Engineer: What surface of the target does this binder cover?

Analyst: A set of strands and adjoining loops on a DUF3630 domain-containing protein from Colwelliaceae, mixing aromatic and aliphatic side chains with charged ones, mostly acidic. The structures and outcomes here are model predictions, so experiments might show something different.

Engineer: The target sequence is: MTNVSKCQLTDDALVLINFNFNWHQDDIRDLATNVFSLLPEHRIIEHIVGADREYYRFKFLSEYLILHFESYSNSCWLEAEDQLENPALAIIATQLNNAIN

The starting binder, a nanobody numbered sequentially rather than by an antibody scheme, is: QVQLQESGGGLVQAGGSLRLSCAASGRNFRRYDMGWFRQAPGKEREFVATVYSPFGTLVYADFVKGRFTLSRDNAKNMVYLQMNSLKPEDTAVYYCGAARLRGGADYIGGYDYWGQGTQVTVSS

The predicted pose of the binder on its target:
């Protein structure tokens, strides 16, 4: 079972991730753990906690990516670190969507 | 790399309005958080307002109290600060900044790129 309720790859090369409840800053670590559990053989490189945002920089499928959380908007999204169009994004979106029933 | 150019500053009477513009050049403008800071003589540069990427979340300093409105136009690589009900205390050089991956848009150290500033002077 996953907390992810919807996942969408946008035309702007973002993977938007919705969860099945209204989350707060205290939930971010658990939500990130849940997302990463759906991405086999990932490697977390750094986790940065700011006042109103957090992100995880990670490696997956030989690509560097960033998982973001923004508390103000209750938003979570993924993007590639160095280039907009990255084949890992579509694969991630597919893997996350497959985990949704 | 992003380059920033502010415009729209000037002299205005108290109670008046100004619209500041920030023109950005460089790739991937839409991925940057964009903010305005200001610096009065003898004081530290202070946060005014920021707009987060990609959803457009707005954060304002408490002193703004609804007098300023920040907006961005990703198609034109522009950021605007509409300043209404201006007070002499708003007199400062206003700087546009761009940030990526710094964890907090109201923190001056999180901005990687800056314009040269535009002077706003509010007379009583």

Each round builds on the best design so far, the parent. Take arginine 30 to tyrosine, tyrosine 52 to phenylalanine and leucine 101 to serine together. Is that predicted to bind more weakly or more strongly?

Analyst: Far more weakly, by prediction, and the model finds no reliable pose. In the parent, binder Arg30 rests on target Asp12 and Leu84, binder Tyr52 hydrogen-bonds to target Asp52, and binder Leu101 lies against target Tyr55 and Ile66. Losing a hydroxyl or a hydrophobic side chain could hurt, but this round cannot separate the substitutions.

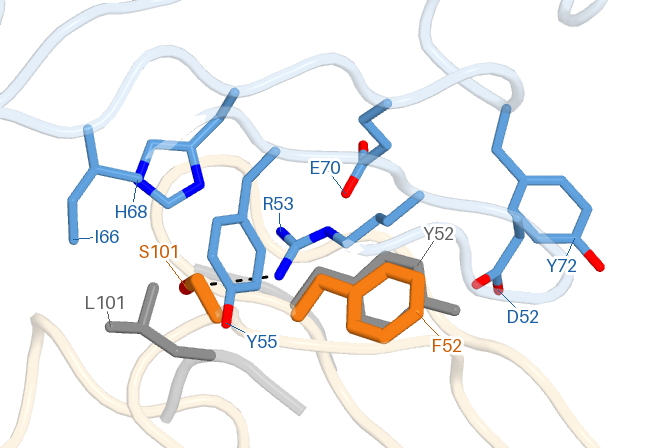
Tyrosine 52 to phenylalanine and leucine 101 to serine, with old side chains gray, new ones orange, and target residues including Asp52, Tyr55 and Ile66 blue. These views use one predicted model apiece and draw its polar contacts as dashes; the text counts only contacts that most of the models share.

Engineer: Can arginine 30 to tyrosine alone be expected to out-bind the parent?

Analyst: No, it is predicted to tie. This CDR1 position gives up target Leu84, but stays against target Asp12 and hydrogen-bonds to its backbone. The earlier collapse therefore probably involves the other substitutions.

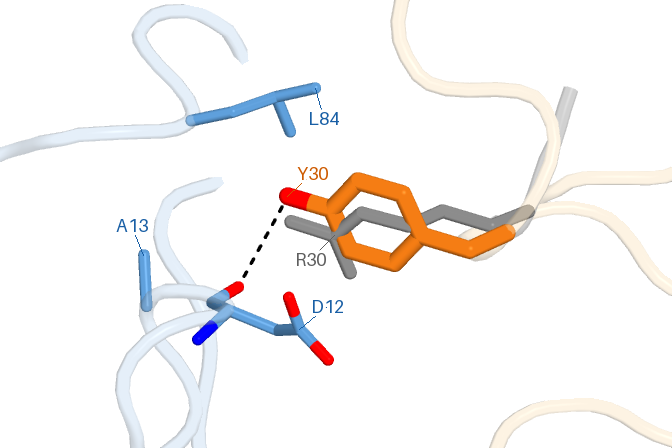
Arginine 30 to tyrosine, with target Asp12, Ala13 and Leu84.

Engineer: Summarise what proline 54 to lysine does to binding.

Analyst: Sharply reduced binding is predicted, with no dependable pose. Binder Pro54, in CDR2, sits on target Leu14 and Trp77. A long, charged side chain plausibly suits that greasy patch poorly, and the loop also loses proline's rigidity.

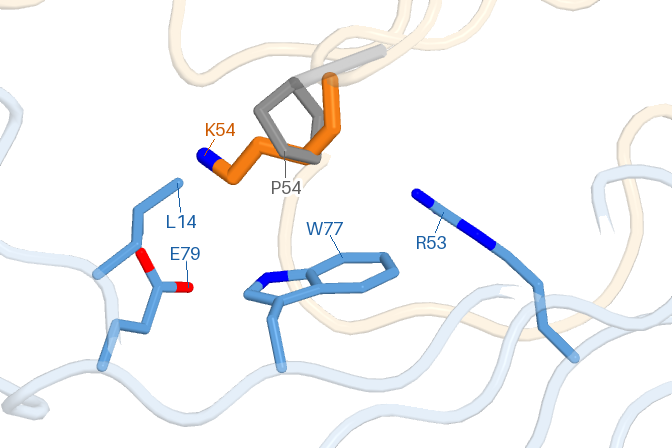
Proline 54 to lysine, with target Leu14 and Trp77.

Engineer: Is predicted binding better after phenylalanine 55 to serine, or not?

Analyst: Not better; the prediction is about unchanged. The binder's ring covers target Leu16, Ser75 and Trp77, whereas serine hydrogen-bonds to target Glu70. The new bond may offset the lost packing. The parent keeps phenylalanine.

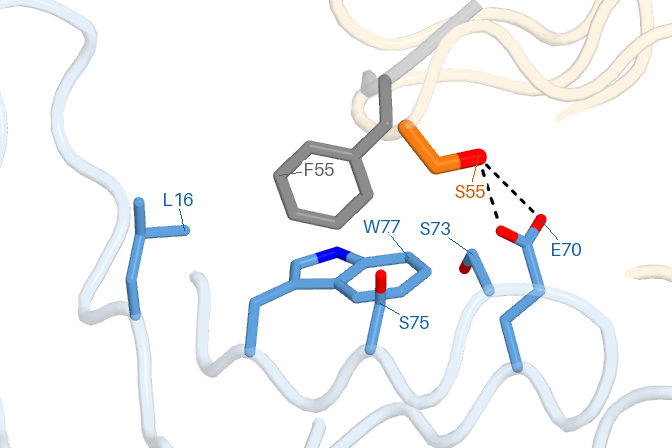
Phenylalanine 55 to serine, with target Leu16, Glu70 and Trp77.

Engineer: With arginine 30 to lysine, is the expected result a stronger or weaker binder?

Analyst: Neither; it is computed to be comparable. Packing on target Asp12 and Leu84 gives way to a salt bridge with Asp12. Arginine stays, though the position seems tolerant.

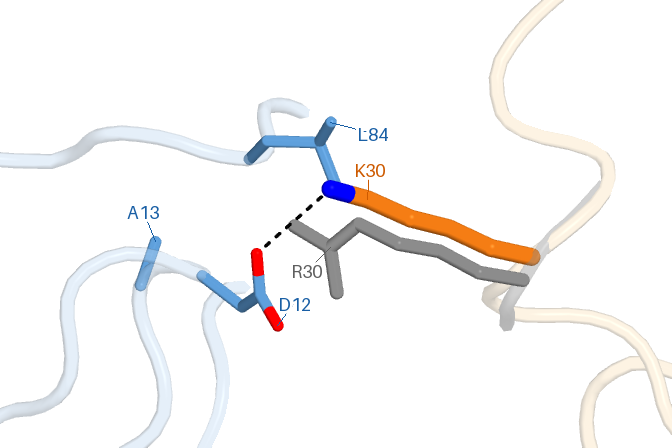
Arginine 30 to lysine, with target Asp12 and Leu84.

Engineer: Would arginine 102 to glycine weaken or strengthen the modelled binding?

Analyst: Strengthen it, the model predicts, and this becomes the parent. The CDR3 arginine only grazes target Tyr55, the glycine only grazes target Arg53, and binder Thr57 loses its packing on target Tyr72. Those contacts do not explain the gain. Glycine may let the loop settle more comfortably.

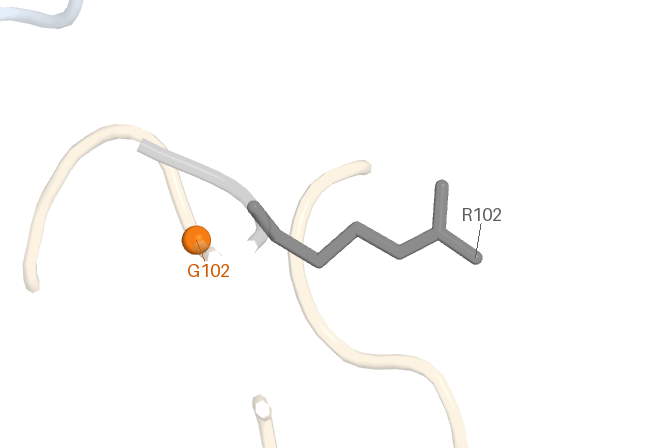
Arginine 102 to glycine, with no target residue close enough to draw.

Engineer: Can leucine 101 to tyrosine out-bind this parent in the model?

Analyst: No, it is predicted to fall short. Tyrosine keeps leucine's packing on target Tyr55 and Ile66, while adding a hydrogen bond from its own backbone to Tyr55 and another to the backbone of target Glu81. The loss is not evident from these contacts: extra bonds need not mean a better design.

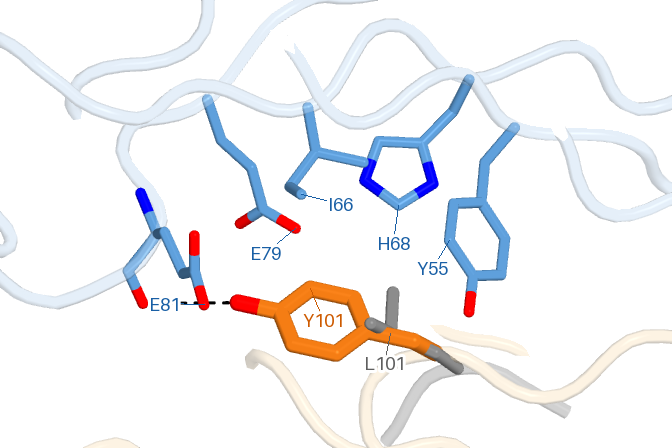
Leucine 101 to tyrosine, with target Tyr55, Ile66 and Glu81.

Engineer: What is the binding consequence of glycine 104 to histidine?

Analyst: Essentially unaltered binding, by prediction. The glycine just brushes target Asp52, while histidine leans on target Ala51. Binder Gly103 gains backbone hydrogen bonds with target Asp52 and Arg53, and binder Thr57 regains target Tyr72, but with no net benefit, so glycine stays.

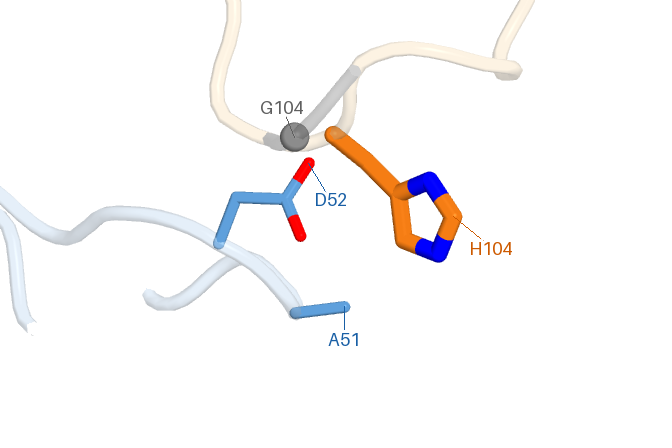
Glycine 104 to histidine, with target Ala51 and Asp52.

Engineer: Is computed binding better after tyrosine 52 to arginine?

Analyst: Better, yes, in the model, and the substitution carries forward. The binder's tyrosine hydrogen-bonds to target Asp52 and lies against it and target Arg53, Glu70 and Tyr72. Arginine makes a salt bridge with Asp52, which probably outweighs the like charge of Arg53, where it still packs.

CDR1 may contribute too: binder Asn28 gains a hydrogen bond to the backbone of target Asp82, and binder Arg31 pairs with target Asp12 and meets target Leu14. Meanwhile binder Phe55 leaves target Ser75, and binder Thr57 loses its bond to target Glu70.

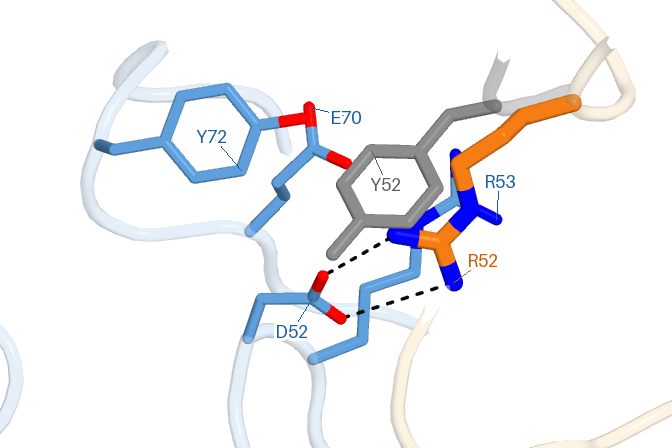
Tyrosine 52 to arginine, with target Asp52, Arg53, Glu70 and Tyr72.

Engineer: Combine proline 54 to phenylalanine, glycine 103 to alanine and glycine 104 to arginine. Is that predicted to be a stronger or weaker binder?

Analyst: Much weaker, the model suggests, and it cannot place the binder with confidence. The changes fall on binder Pro54, over target Leu14 and Trp77, and on the CDR3 stretch where Gly103 bonds backbone to backbone with target Ala51 and Asp52. Given the lysine result, losing proline is a suspect, but no substitution is isolated.

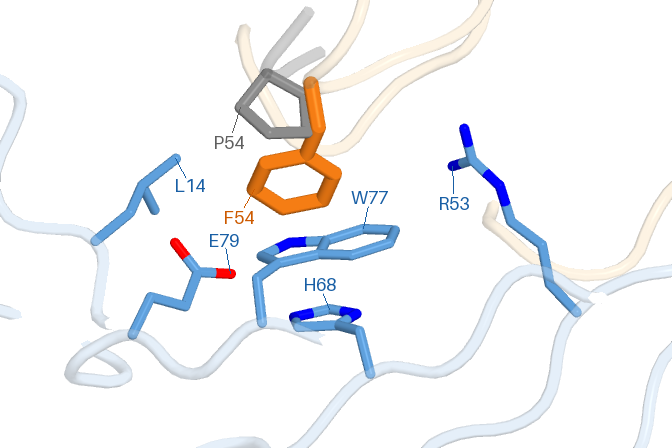
Proline 54 to phenylalanine, with target Leu14 and Trp77.

Engineer: On the current parent, would the variant with leucine 101 to tyrosine be expected to bind more weakly or more strongly?

Analyst: Far more weakly, as modelled. Either side chain packs on target Tyr55 and Ile66, so the differences lie elsewhere. Binder Arg31 gains packing on target Glu79 but loses its salt bridge with target Asp12, binder Asn28 leaves target Leu84, and binder Gly103 loses its backbone bond to target Ala51. With these neighbors, the larger ring may shift how the binder sits.

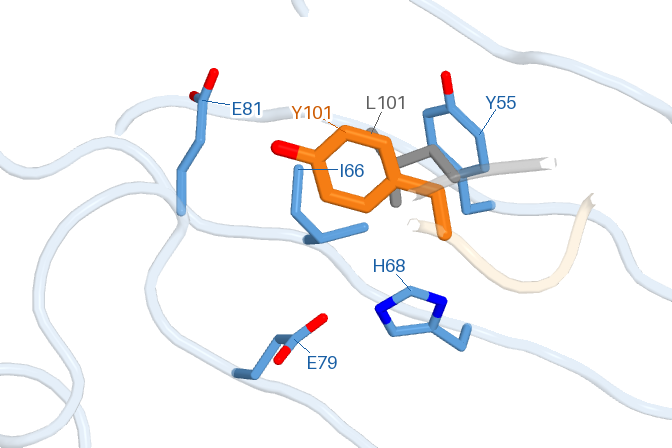
Leucine 101 to tyrosine, with target Tyr55, Ile66 and His68.

Engineer: Is arginine 52 to aspartate predicted to out-bind the parent?

Analyst: No, the prediction is that it falls short. The salt bridge switches from target Asp52 to target Arg53, and the new carboxylate lies near target Glu70. Binder Arg27 also gains a salt bridge with target Asp82. Either charge at binder position 52 finds a partner, but two nearby target acids plausibly favor the positive one.

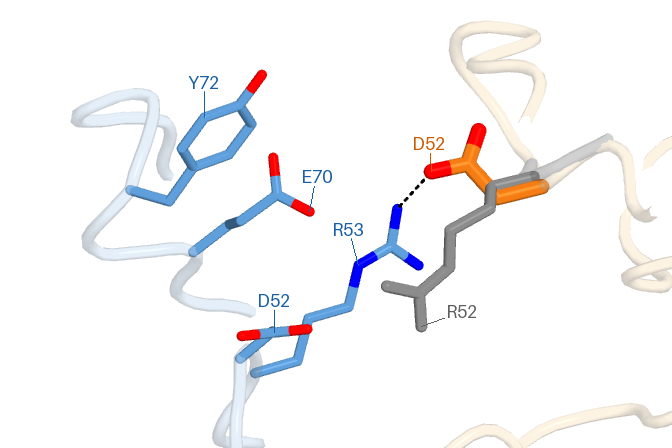
Arginine 52 to aspartate, with target Asp52, Arg53 and Glu70.

Engineer: Sum up the effect of glycine 103 to methionine.

Analyst: Predicted binding is about unaltered. Methionine adds packing on target Ile48 and Gly50 and keeps the backbone bond with target Ala51, but loses the one with target Asp52. The gain and loss may cancel, and the parent keeps glycine.

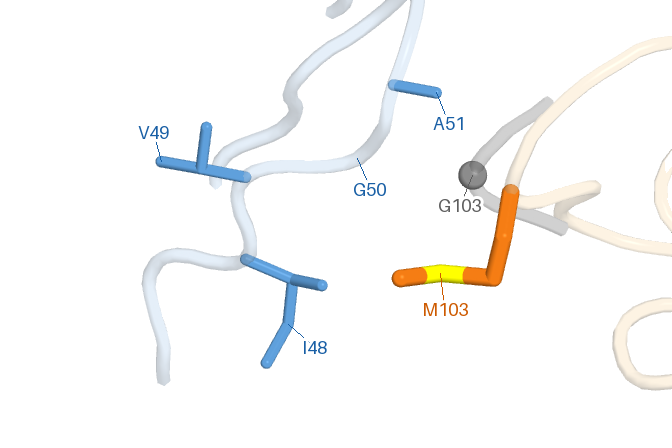
Glycine 103 to methionine, with target Ile48, Gly50 and Ala51.

Engineer: Is predicted binding better after serine 53 to alanine, leucine 101 to tyrosine and glycine 103 to leucine together?

Analyst: Better, yes, as modelled, and all three enter the parent. Binder Ala53 keeps serine's backbone bond to target Arg53. Binder Tyr101 extends the packing on target Tyr55 and Ile66 to His68. Binder Leu103 lies against target Ile48, Gly50 and Tyr55 while retaining the backbone bonds with Ala51 and Asp52. Binder Gly104 adds a backbone bond to target Asp52, and binder Arg27 gains a salt bridge and a hydrogen bond with target Asp82.

No single substitution can take the credit. Since tyrosine alone is predicted to hurt in earlier parents, its effect apparently depends on its neighbors.

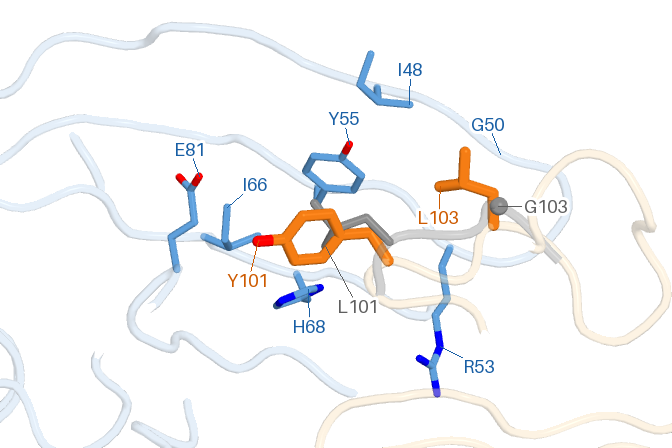
Glycine 103 to leucine and leucine 101 to tyrosine, with target Ile48, Gly50, Tyr55, Ile66 and His68.

Engineer: Would tyrosine 101 to histidine be expected to give a stronger or weaker binder?

Analyst: Neither; the computed binding is comparable, so tyrosine stays. Histidine covers the same target residues, Tyr55, Ile66 and His68, suggesting that tyrosine's hydroxyl is dispensable.

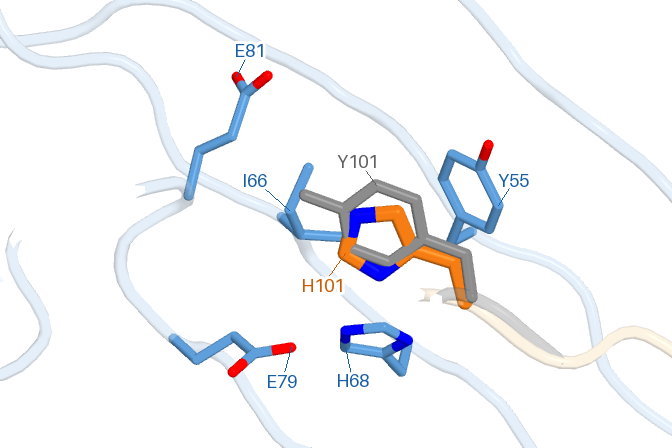
Tyrosine 101 to histidine, with target Tyr55, Ile66 and His68.

Engineer: Would phenylalanine 55 to leucine weaken or strengthen the computed binding?

Analyst: Weaken it greatly, by prediction. Leucine keeps target Trp77 but loses target Leu16, and binder Arg27 and Asn28 let go of target Asp82. New packing of binder Thr57 on target Tyr72 and binder Leu103 on target Arg53 does not compensate. Serine's earlier tie argues against a simple need for bulk. Leucine may lose packing without offering serine's hydrogen bond, though the parents also differ.

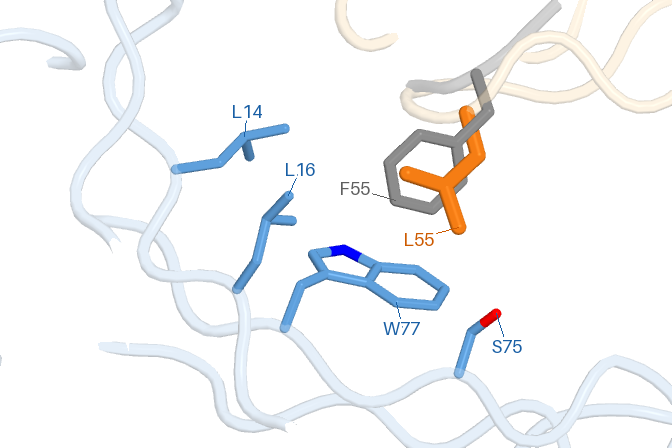
Phenylalanine 55 to leucine, with target Leu16 and Trp77.

Engineer: Can tyrosine 101 to arginine be expected to out-bind the parent?

Analyst: No, a tie is predicted, and tyrosine remains. Arginine still lies along target Tyr55 and Ile66, trading the His68 contact for a hydrogen bond to Tyr55. Binder Arg27 loses its bond to the backbone of target Asp82. Arginine's long side chain can apparently stand in for a ring here.

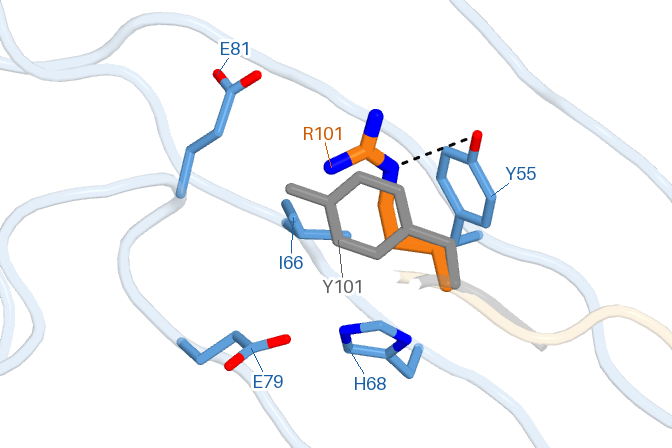
Tyrosine 101 to arginine, with target Tyr55, Ile66 and His68.

Engineer: Summarise the consequence of asparagine 28 to threonine, aspartate 33 to glycine and threonine 57 to serine together.

Analyst: Reduced binding is predicted. Binder Asn28 bonds to the backbone of target Asp82 and rests on target Leu84, whereas threonine only rests on target Gln83. Binder Asp33 merely skims target Arg53, and neither its replacement nor either residue at binder position 57 holds a lasting contact. Binder Arg27 also loses target Asp82, and binder Leu103 its backbone bond with target Asp52. A loosened CDR1 is a plausible cause, but the substitutions cannot be separated.

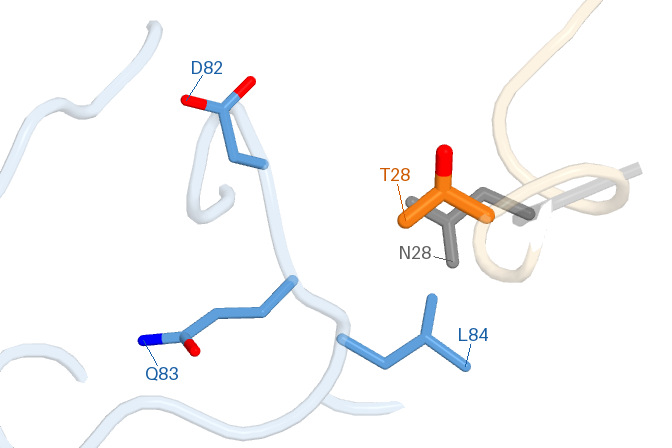
Asparagine 28 to threonine, with target Asp82, Gln83 and Leu84.

Engineer: Which design comes out best overall?

Analyst: The one carrying tyrosine 52 to arginine, serine 53 to alanine, leucine 101 to tyrosine, arginine 102 to glycine and glycine 103 to leucine. It is predicted to bind far better than the start, with a confidently modelled interface.

Its sequence is: QVQLQESGGGLVQAGGSLRLSCAASGRNFRRYDMGWFRQAPGKEREFVATVRAPFGTLVYADFVKGRFTLSRDNAKNMVYLQMNSLKPEDTAVYYCGAARYGLGADYIGGYDYWGQGTQVTVSS

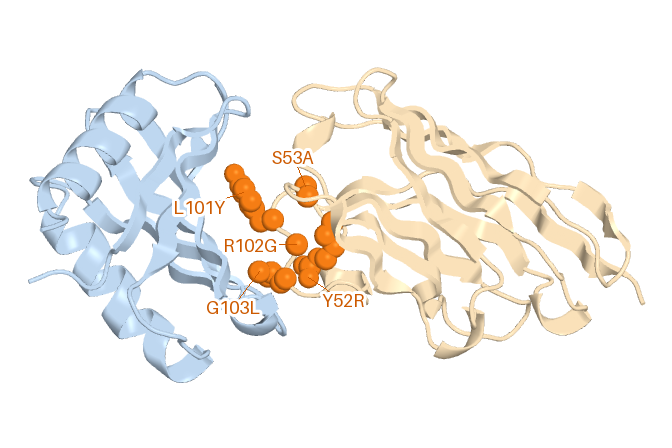
The whole final complex, with the target pale blue, the binder pale orange and side chains that differ from the start as orange spheres.

Engineer: So what does this target want from a binder?

Analyst: The predictions favor positive charges facing its acids: binder Arg27 at target Asp82, Arg30 and Arg31 at Asp12, Arg31 and Arg100 at Glu79, and Arg52 at Asp52. Of these, position 52 shows a gain from a single substitution, while position 30 also accepts lysine or tyrosine. Binder Asn28 adds a hydrogen bond to target Asp82.

They also favor binder Pro54 and Phe55 over the target's hydrophobic patch of Leu14, Leu16 and Trp77. In CDR3, they favor glycine at 102 and leucine at 103, reaching target Ile48 while its backbone stays bonded to target Ala51 and Asp52. Alongside that leucine and binder Ala53, position 101 can cover target Tyr55 and Ile66 with tyrosine, histidine or arginine.

In the binder, the predictions argue against replacing Pro54, putting aspartate at 52 or leucine at 55, and introducing tyrosine at 101 without its accompanying substitutions.